# Antibody Fv variants against the IPT/TIG domain-containing protein from Deinococcaceae

Target, IPT/TIG domain-containing protein: MKRAIILLTLTATLAACAPTQTQTPMNVQVTPVLVQVSEATAPGGTVTVQGRHLGGPSTARIRLGATEDGRGGYLVPAANIVSWTDSKIVFTVPAGAPVGGGWLFIEVAGRQSTGLPYSVKSAQ

Starting Fv, heavy then light chain, each numbered sequentially: VH: EVQLVQSGAEVKKPGSSVKVSCKASGYTFTNYFMNWVRQAPGQGLEWMGEIFPLYGLTFYAQKFQGRVTITADKSTSTAYMELSSLRSEDTAVYYCARLALLSEDGYAMDYWGQGTTVTVSS VL: DIQMTQSPSSLSASVGDRVTITCRISENRDYELAWYQQKPGKAPKLLIYAADKLADGVPSRFSGSGSGTDFTLTISSLQPEDFATYYCQHSYYSEPTFGQGTKLEIK

Backbone model:
């Protein structure tokens, strides 16, 4: 079932500028909040993230191994995303992911979430 | 035992502001969204906004955008809701409610404050 | 703009009756839907979350069902303490929104 995407402004083009705010809240900015992440796992393992305002999969990215301020790290490939709802994300750790500590973030329509510490375990 | 205890009833004039407090206990205040919901006499429930206290991040109902301010004091585990430019139709009971992720299946408001009656009259 | 409509808006029933209240959402989406009970002068109380999950301490005579656009709260055998107003509520992708309420009264 397709979810309502937070990008409700997609059809409100400048060509339709007479309309107006009456149809879509165009300026609402909501930071995605990550509340909880499952325990550390090795590459190939399943990770569950719970939060609020996480949007949906069409514009979304997952960043692992970032610094606490959300810079750096690496993006999880789209093929590794198992499911994505406004409150829960399930993905697998990429096969070549660097082992070690870092920070997990998501990005939804260009907005970066809050972060959670997350470690990738060695594969053995 | 989770408890949310709100400040007492208020009587206000049109055009003024009101600030209602909600003191939380029995859980880690910064780990849960706090929501504000109001109910006018004889009417249903109306969501006003939320805060995630750890970061001070808020999201307001469009109807109240520009008039509502929600804040949290982590050191006292207390959330606040301030509504400005009061009108008679703002007469209502105002509730705080903790929003919890109950298992993997989604959010609900599992604990509510006792309510604060705000009466706006000339 | 998402609309939520509860049916019926009020209902009279007797102790022991099976009662069904519905909540309809204007768009077919995955909704995290909750049901609340409110007695006069009291704060609402959570009954059901995630459409069909019973909240802690809520009697098993309460149940929820549904998905997409149509959701149902059922009380299998009505008790005297169940006379109250019931609200559905969703919070997915948008502002949390409550239904208008269903008042359940003694017949």
């Amino acid at each position: 079932m397709k979810r309502a995407i937070i990008l409700l402004t997609l059809t409100a083009t400048l060509a339709a500028c007479a309309p107006t705010q009456t149809q879509t809240p165009m300026n609402v900015q909501v930071t995605p909040v990550l509340v909880q992440v499952s325990e550390a796992t090795a590459p190939g393992g399943t990770v569950t993230v719970q939060g609020r305002h996480l949007g949906g999969p069409s514009t979304a990215r997952i960043r692992l191994g970032a610094t606490e301020d959300g810079r750096g790290g690496y993006l999880v490939p789209a093929a590794n995303i198992v499911s994505w709802t406004d409150s829960k994300i399930v993905f697998t750790v990429p096969a070549g992911a660097p082992v070690g500590g870092g920070w997990l973030f998501i990005e939804v329509a260009g907005r970066q979430s809050t972060g959670l510490p997350y470690s990738v375990k060695s594969a053995q | 035992e989770v408890q949310l205890v709100q400040s007492g009833a208020e009587v206000k004039k049109p055009g003024s502001s009101v600030k209602v407090s909600c003191k939380a206990s029995g859980y880690t205040f910064t780990n849960y969204f706090m929501n504000w919901v109001r109910q006018a006499p004889g009417q249903g429930l109306e969501w006003m906004g939320e805060i995630f206290p750890l970061y001070g991040l808020t999201f307001y109902a469009q109807k109240f955008q520009g008039r509502v301010t929600i804040t949290a004091d982590k050191s006292t585990s207390t959330a606040y809701m301030e509504l400005s430019s009061l009108r008679s139709e703002d007469t209502a009971v105002y509730y705080c409610a903790r929003l919890a992720l109950l298992s993997e299946d989604g959010y609900a408001m599992d604990y509510w404050g006792q309510g604060t009656t705000v009466t706006v009259s000339s | 703009d998402i609309q939520m409509t509860q049916s019926p808006s009020s209902l009279s029933a007797s102790v022991g009756d099976r009662v069904t209240i519905t909540c309809r959402i204007s768009e077919n989406r995955d909704y995290e839907l909750a049901w609340y009970q409110q007695k006069p002068g009291k704060a609402p109380k959570l009954l059901i979350y995630a459409a069909d999950k019973l909240a802690d301490g809520v009697p098993s005579r309460f149940s929820g069902s549904g998905s997409g656009t149509d959701f149902t709260l059922t009380i299998s055998s009505l008790q005297p303490e169940d006379f109250a107003t019931y609200y559905c509520q969703h919070s997915y992708y948008s502002e949390p929104t409550f239904g208008q309420g269903t008042k359940l009264e003694i017949k």

Everything below, structures and binding outcomes alike, was computed; nothing was measured.

## 1. Heavy F33→Y and heavy Y107→L

Against the target, the heavy F33→Y, Y107→L form was predicted to perform far worse than the current lead, the starting design, which stayed in place. In the lead, heavy F33 in CDR-H1 packed against target V33 and R52. Heavy Y107 in CDR-H3 packed on target G51 and S87, and its side chain hydrogen-bonded to the backbone of G51. The model gave no reliable placement for the variant, so its new contacts are unknown. Leucine has neither the ring nor the hydroxyl of tyrosine, which may have contributed, but the two mutations cannot be separated.

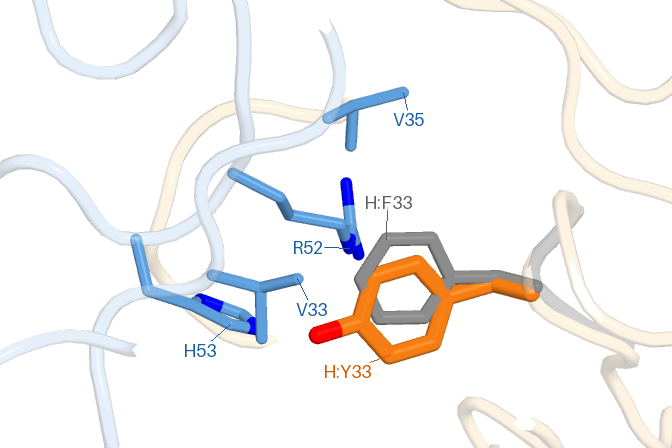
Heavy F33→Y (orange) over the old side chain (gray), laid onto the earlier design's pose, with target V33, V35, R52 and H53 in blue. Each close-up shows one of several predicted models, with close polar atoms joined by dashes; the text goes by what most predictions agree on, which may be fewer bonds.

## 2. Heavy F33→K and light Y93→F

The heavy F33→K, light Y93→F pair was predicted to disfavor complex formation strongly, and the starting design remained the current lead. Heavy F33 again gave up its place against target V33 and R52. Light Y93, in CDR-L3, had packed on target G55, hydrogen-bonded through its side chain to the backbone of G56, and made a backbone hydrogen bond to D86. No dependable pose came back for the variant. A plausible factor is charge: lysine would bring a positive group close to the positively charged target R52.

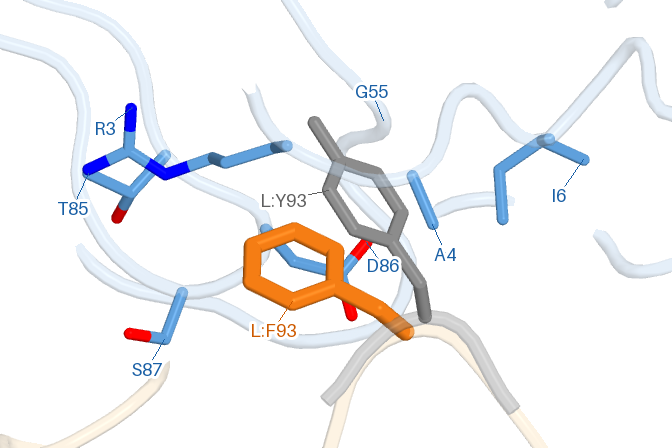
Light Y93→F, laid onto the earlier design's pose, with target R3, A4, I6, G55, T85, D86 and S87.

## 3. Heavy F52→Y and heavy Y107→F

Entry for heavy F52→Y with heavy Y107→F; relative to the current lead, predicted binding improved greatly, and both mutations were carried forward. Heavy Y52, in CDR-H2, still packed on target V33, as F52 had. Heavy F107 lost the hydrogen bond to G51 and the packing on S87, but now lay against target V35, G51 and R52. The pose shifted: heavy F59 gained target V33, heavy L101 gained Q36 and light Y93 gained P25. In exchange, the heavy E104 salt bridge with target K88 disappeared, as did light Y92's packing on D86 and light Y93's backbone hydrogen bond to D86. The less polar phenylalanine may simply suit target V35 better, though the pair was never split.

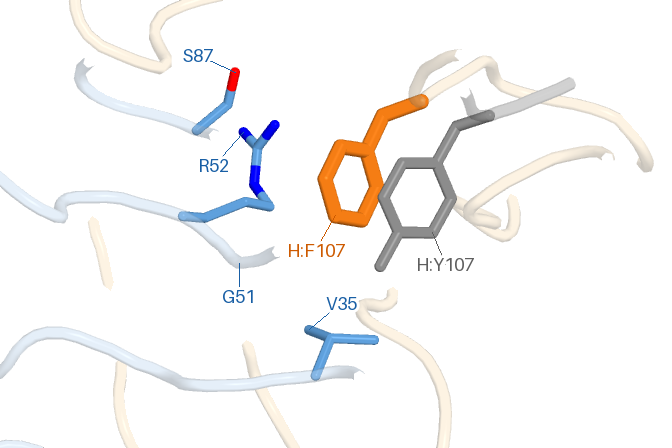
Heavy Y107→F, with target V35, G51, R52 and S87.

## 4. Heavy L101→A and heavy F107→H

So, the heavy L101→A, F107→H variant versus the current lead: the variant was predicted to bind far more weakly, and the lead was kept. Both positions are in CDR-H3. In the lead, heavy L101 packed on target Q36 and Q50, while heavy F107 packed on target V35, G51 and R52. The variant had no pose firm enough to read contacts from. Alanine is much smaller than leucine and histidine more polar than phenylalanine, so a loss of nonpolar packing is a reasonable inference.

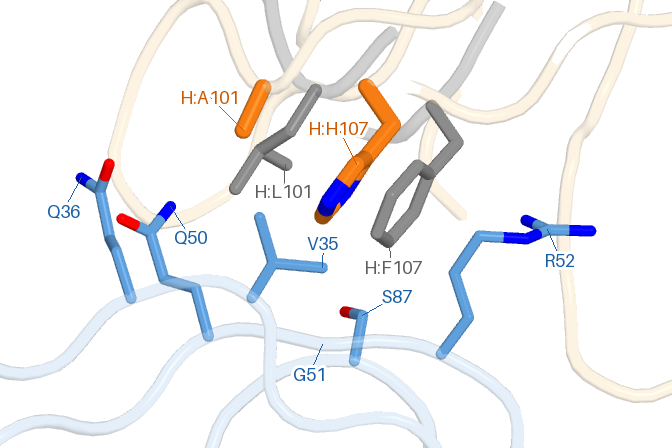
Heavy F107→H and heavy L101→A, with target V35, Q36, Q50, G51, R52 and S87.

## 5. Heavy F33→L and heavy L57→I

Predicted engagement of the target by the heavy F33→L, L57→I variant waned sharply, and the current lead did not change. Heavy L33 still packed on target R52 but no longer on V33. Heavy I57, in CDR-H2, kept the lead's packing on target T31 and added V33. The pose moved, and light Y93 came away from target P25. Leucine lacks phenylalanine's flat aromatic ring, which may be why the contact at position 33 shrank.

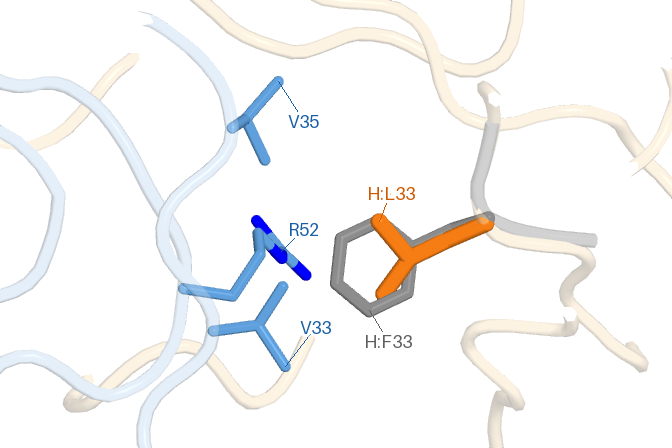
Heavy F33→L, with target V33, V35 and R52.

## 6. Heavy L101→R and light S94→E

Against the target, the heavy L101→R, light S94→E form was predicted to perform far worse than the current lead, which was retained. Heavy R101 hydrogen-bonded to target Q36 and Q50 and still packed on Q50. Light S94, in CDR-L3, had been busy in the lead: backbone hydrogen bonds to target R52 and D86, side-chain hydrogen bonds to D86 and the backbone of H53, and packing on R52 and H53. Light E94 held no lasting contact. In the shifted pose, heavy D105 gained a salt bridge with target K88, while heavy F107 left V35 and light Y93 left P25. Repulsion between glutamate and the negatively charged target D86 is one likely contributor.

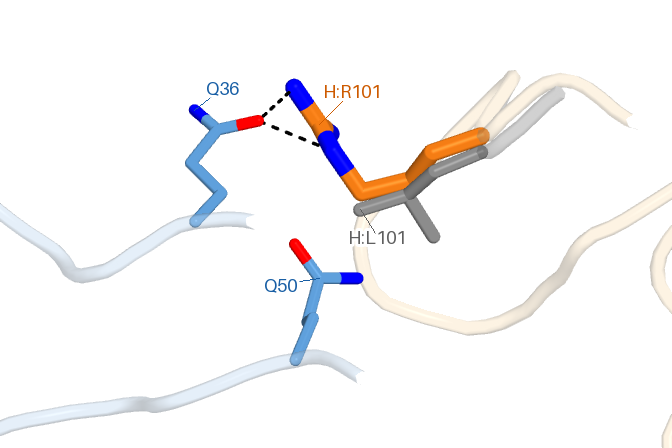
Heavy L101→R, with the old binder laid onto the new pose and target Q36 and Q50 shown.

## 7. Heavy F107→E and light Y93→L

The heavy F107→E, light Y93→L pair was predicted to be strongly unfavorable for complex formation, leaving the current lead unchanged. Heavy E107 formed a salt bridge with target R52 but gave up the packing on V35 and G51. Light Y93 had packed on target P25 and D86; light L93 made only marginal contact with R3, H53 and D86. The pose shifted, with heavy Y52 and L101 both gaining target V35 and heavy S103 gaining a backbone hydrogen bond to Q50. These gains evidently did not compensate, perhaps because a charged side chain is a poor substitute for a nonpolar ring near V35.

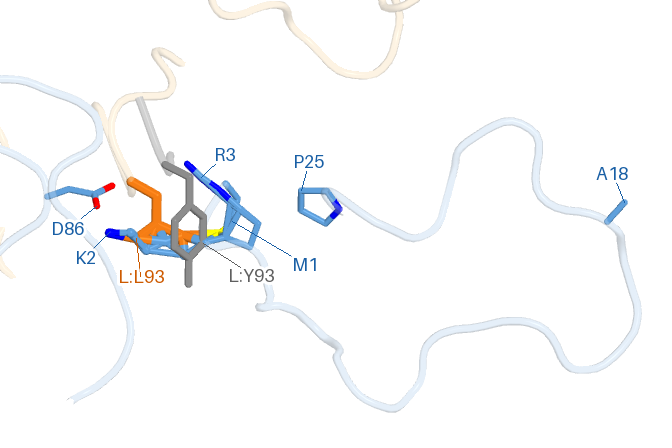
Light Y93→L, with target M1, K2, R3, A18, P25 and D86.

## 8. Light Y31→G and light P96→F

Entry for light Y31→G with light P96→F; relative to the current lead, predicted binding improved, and the variant became the new lead. Light position 31, in CDR-L1, had no steady target contact before or after. Light P96, in CDR-L3, had only grazed target R52, whereas light F96 packed firmly on it. With a shift in pose, heavy E50 also packed on target R52, and light Y93 lost P25. The larger aromatic side chain probably offers R52 more surface, although the glycine's effect was not isolated.

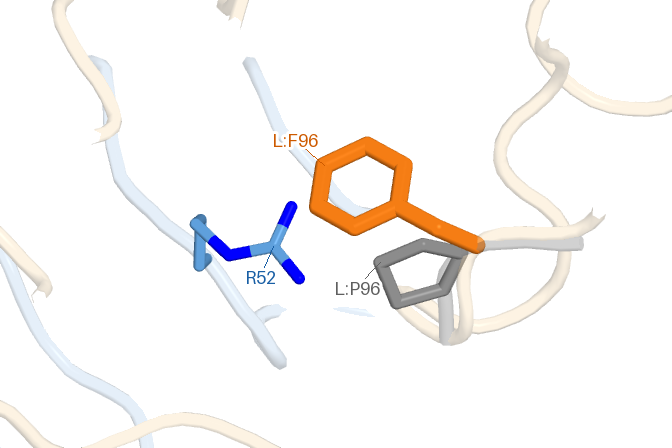
Light P96→F, with target R52.

## 9. Heavy Y55→K and light D30→Q

So, the heavy Y55→K, light D30→Q variant versus the current lead: the variant was predicted to bind more weakly, and it was not carried forward. Heavy Y55, in CDR-H2, had packed on target T114; heavy K55 made only slight contact there. Light Q30, in CDR-L1, packed on target T85, which D30 had only brushed. Lysine has no ring to pack with, so the weakened T114 contact may account for some of the loss.

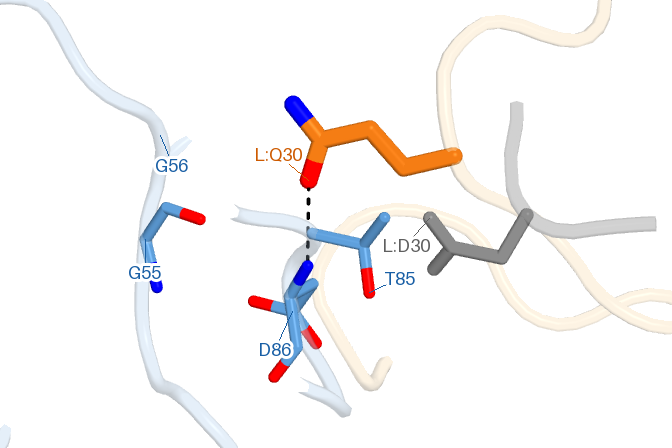
Light D30→Q, with target G55, G56, T85 and D86.

## 10. Heavy F33→I and light Y93→I

Predicted engagement of the target by the heavy F33→I, light Y93→I variant waned markedly, and the current lead stood. Heavy I33 kept target R52 but lost V33. Light Y93 had made only faint contact with target H53 and D86, and I93 retained just a trace of D86. Elsewhere, heavy L101 gained target V35, but heavy E50 lost its packing on R52 and heavy F59 lost V33. Light S94 exchanged a side-chain hydrogen bond to the backbone of target H53 for one to that residue's side chain. Isoleucine's lack of an aromatic ring at heavy 33 is a possible cause.

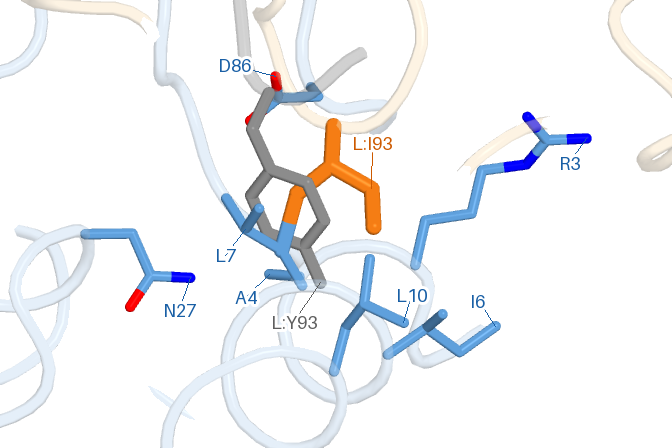
Light Y93→I, with target R3, A4, I6, L7, L10, N27 and D86.

## 11. Heavy L57→H and light F96→Y

Against the target, the heavy L57→H, light F96→Y form was predicted to perform worse than the current lead, which was kept. Heavy H57 packed on target T31, as leucine had, and also on V33. Light Y96 kept its packing on target R52 and added a hydrogen bond to it. The one listed loss was heavy F59's packing on target V33 as the pose shifted. These contacts do not clearly explain the weaker result.

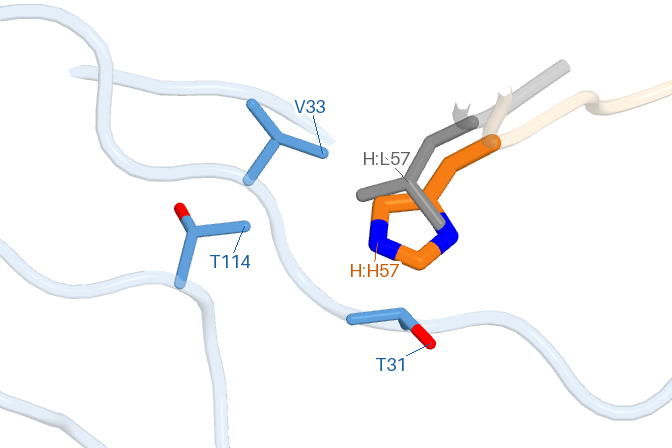
Heavy L57→H, with target T31, V33 and T114.

## 12. Heavy F33→W and light S94→A

The heavy F33→W, light S94→A pair was predicted to disfavor complex formation strongly, and the current lead held. Heavy W33 packed on target V33 and R52 and reached V35 as well. Light A94 packed on target V28 but lost all of S94's hydrogen bonds to R52, H53 and D86. In the moved pose, heavy F59 exchanged target V33 for V28, heavy E50 lost its packing on R52, heavy F107 gained S87 and light Y93 gained G55. Alanine has no hydroxyl with which to replace serine's side-chain hydrogen bonds, a likely part of the loss.

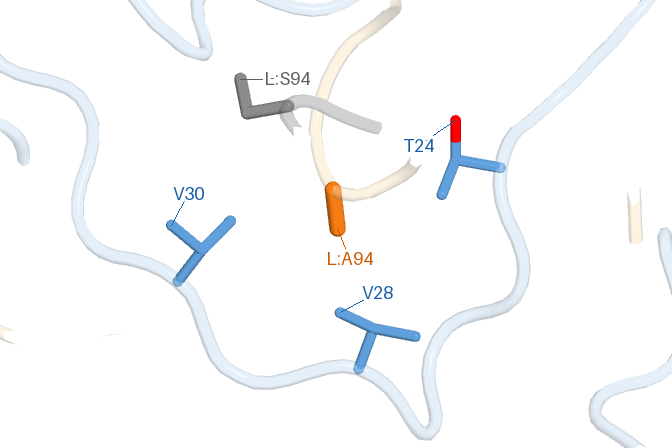
Light S94→A, with the old binder laid onto the new pose and target T24, V28 and V30 shown.

## 13. Heavy L99→W and light Y93→N

Entry for heavy L99→W with light Y93→N; relative to the current lead, predicted binding improved, and both mutations were carried forward. Heavy W99, in CDR-H3, packed on target G51 as well as R52, where leucine had reached only R52. Light N93 had no steady contact, replacing a tyrosine that had made little. The pose shifted: heavy E104 gained a backbone hydrogen bond to target K88, heavy F107 exchanged R52 for Q50, and heavy F59 lost V33. Light S94's side chain now hydrogen-bonded to that of target H53 rather than to its backbone. Tryptophan's larger aromatic surface is a plausible source of the gain.

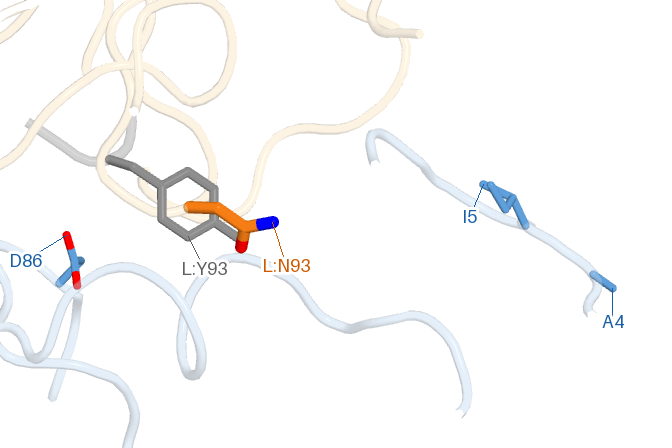
Light Y93→N, with target A4, I5 and D86.

## 14. Heavy Y55→E and light F96→N

So, the heavy Y55→E, light F96→N variant versus the current lead: the variant was predicted to bind far more weakly, and the lead remained. Heavy E55 still packed on target T114. Light N96 hydrogen-bonded to target R52 but no longer packed on it. The shifted pose brought light E32 onto target S87, light Y92 onto D86 and a light S91 hydrogen bond to R52. It cost heavy W99's packing on target G51 and two light S94 hydrogen bonds, to R52 and H53. The missing aromatic ring at light 96 may have mattered.

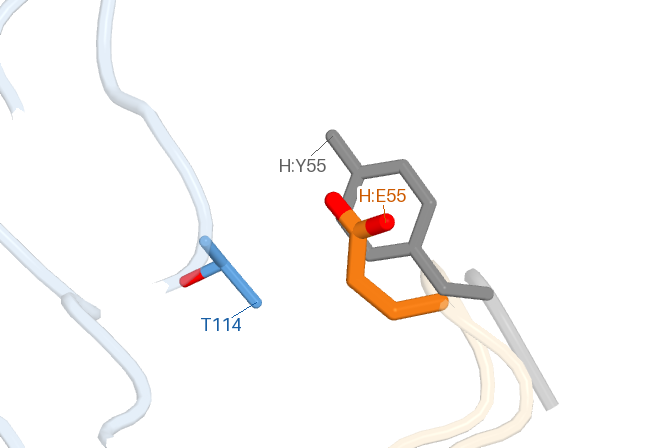
Heavy Y55→E, with the old binder laid onto the new pose and target T114 shown.

## 15. Heavy Y52→D and heavy S103→G

Predicted engagement of the target by the heavy Y52→D, S103→G variant waned severely, and the current lead was unchanged. Heavy Y52 had packed on target V33, while heavy S103, in CDR-H3, had only skimmed Q50. The variant's placement was too uncertain to show what replaced them. A charged aspartate is a poor match for nonpolar target V33, which may be the main difficulty.

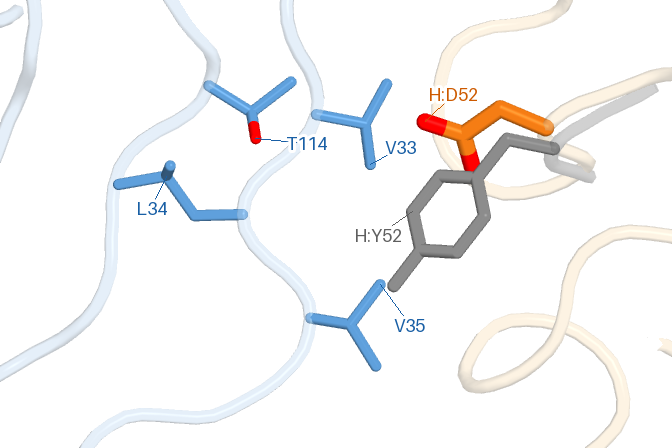
Heavy Y52→D, laid onto the earlier design's pose, with target V33, L34, V35 and T114.

## 16. Heavy L57→D and light S94→D

Against the target, the heavy L57→D, light S94→D form was predicted to perform far worse than the current lead, which was retained. Heavy L57 had packed on target T31. Light S94 had made a backbone hydrogen bond to target R52 and side-chain hydrogen bonds to H53 and D86. No trustworthy pose emerged for the variant. Aspartate at light 94 would probably be repelled by the like-charged target D86.

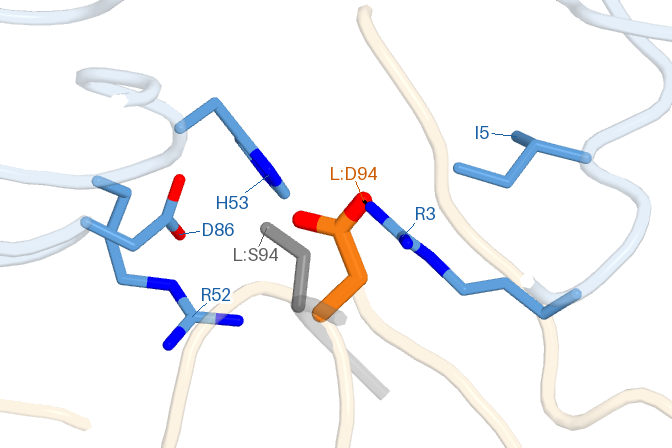
Light S94→D, with target R3, I5, R52, H53 and D86.

## Final design

The overall best was the variant from entry 13, predicted to bind far better than the starting Fv. It combined heavy F52→Y, L99→W and Y107→F with light Y31→G, Y93→N and P96→F.

Final Fv, heavy then light chain: VH: EVQLVQSGAEVKKPGSSVKVSCKASGYTFTNYFMNWVRQAPGQGLEWMGEIYPLYGLTFYAQKFQGRVTITADKSTSTAYMELSSLRSEDTAVYYCARWALLSEDGFAMDYWGQGTTVTVSS VL: DIQMTQSPSSLSASVGDRVTITCRISENRDGELAWYQQKPGKAPKLLIYAADKLADGVPSRFSGSGSGTDFTLTISSLQPEDFATYYCQHSYNSEFTFGQGTKLEIK

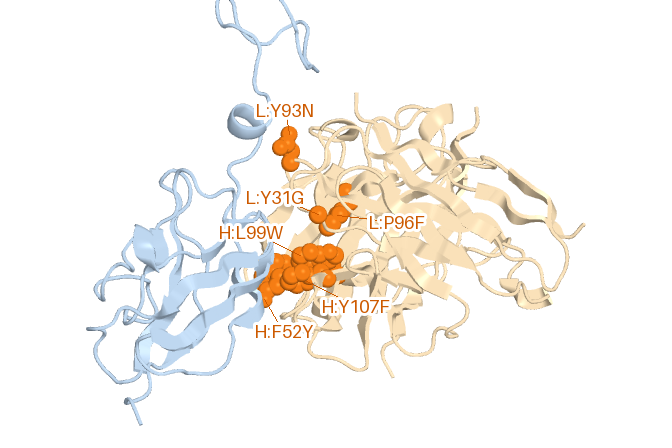
The whole final complex, target pale blue and binder pale orange, with side chains that differ from the start as orange spheres.

## What this target wants from a binder

The predictions favor an aromatic-rich heavy chain gathered around target V33, V35, G51 and R52. Heavy 33 is best left as phenylalanine: tyrosine, lysine, leucine, isoleucine and tryptophan all accompanied large predicted losses, though always alongside a second mutation. Heavy 52 favors an aromatic residue against target V33, and heavy 107 favors phenylalanine near V35 and G51. Heavy 99 appears to gain from tryptophan over target G51 and R52, and heavy 101 favors leucine beside Q36 and Q50.

At the edge, tyrosine at heavy 55 and leucine at heavy 57 remain the safer choices for target T114 and T31. On the light chain, phenylalanine at 96 suits target R52, and serine at 94 supplies hydrogen bonds to R52, H53 and D86. Light 93 is harder to judge, since the final asparagine has no steady contact.

The predictions advise against acidic side chains at heavy 52, 55, 57 and 107 and at light 94, and against trading aromatic packing for a lone polar contact with target R52. Because every mutation was tested in a pair, these remain tendencies rather than isolated effects.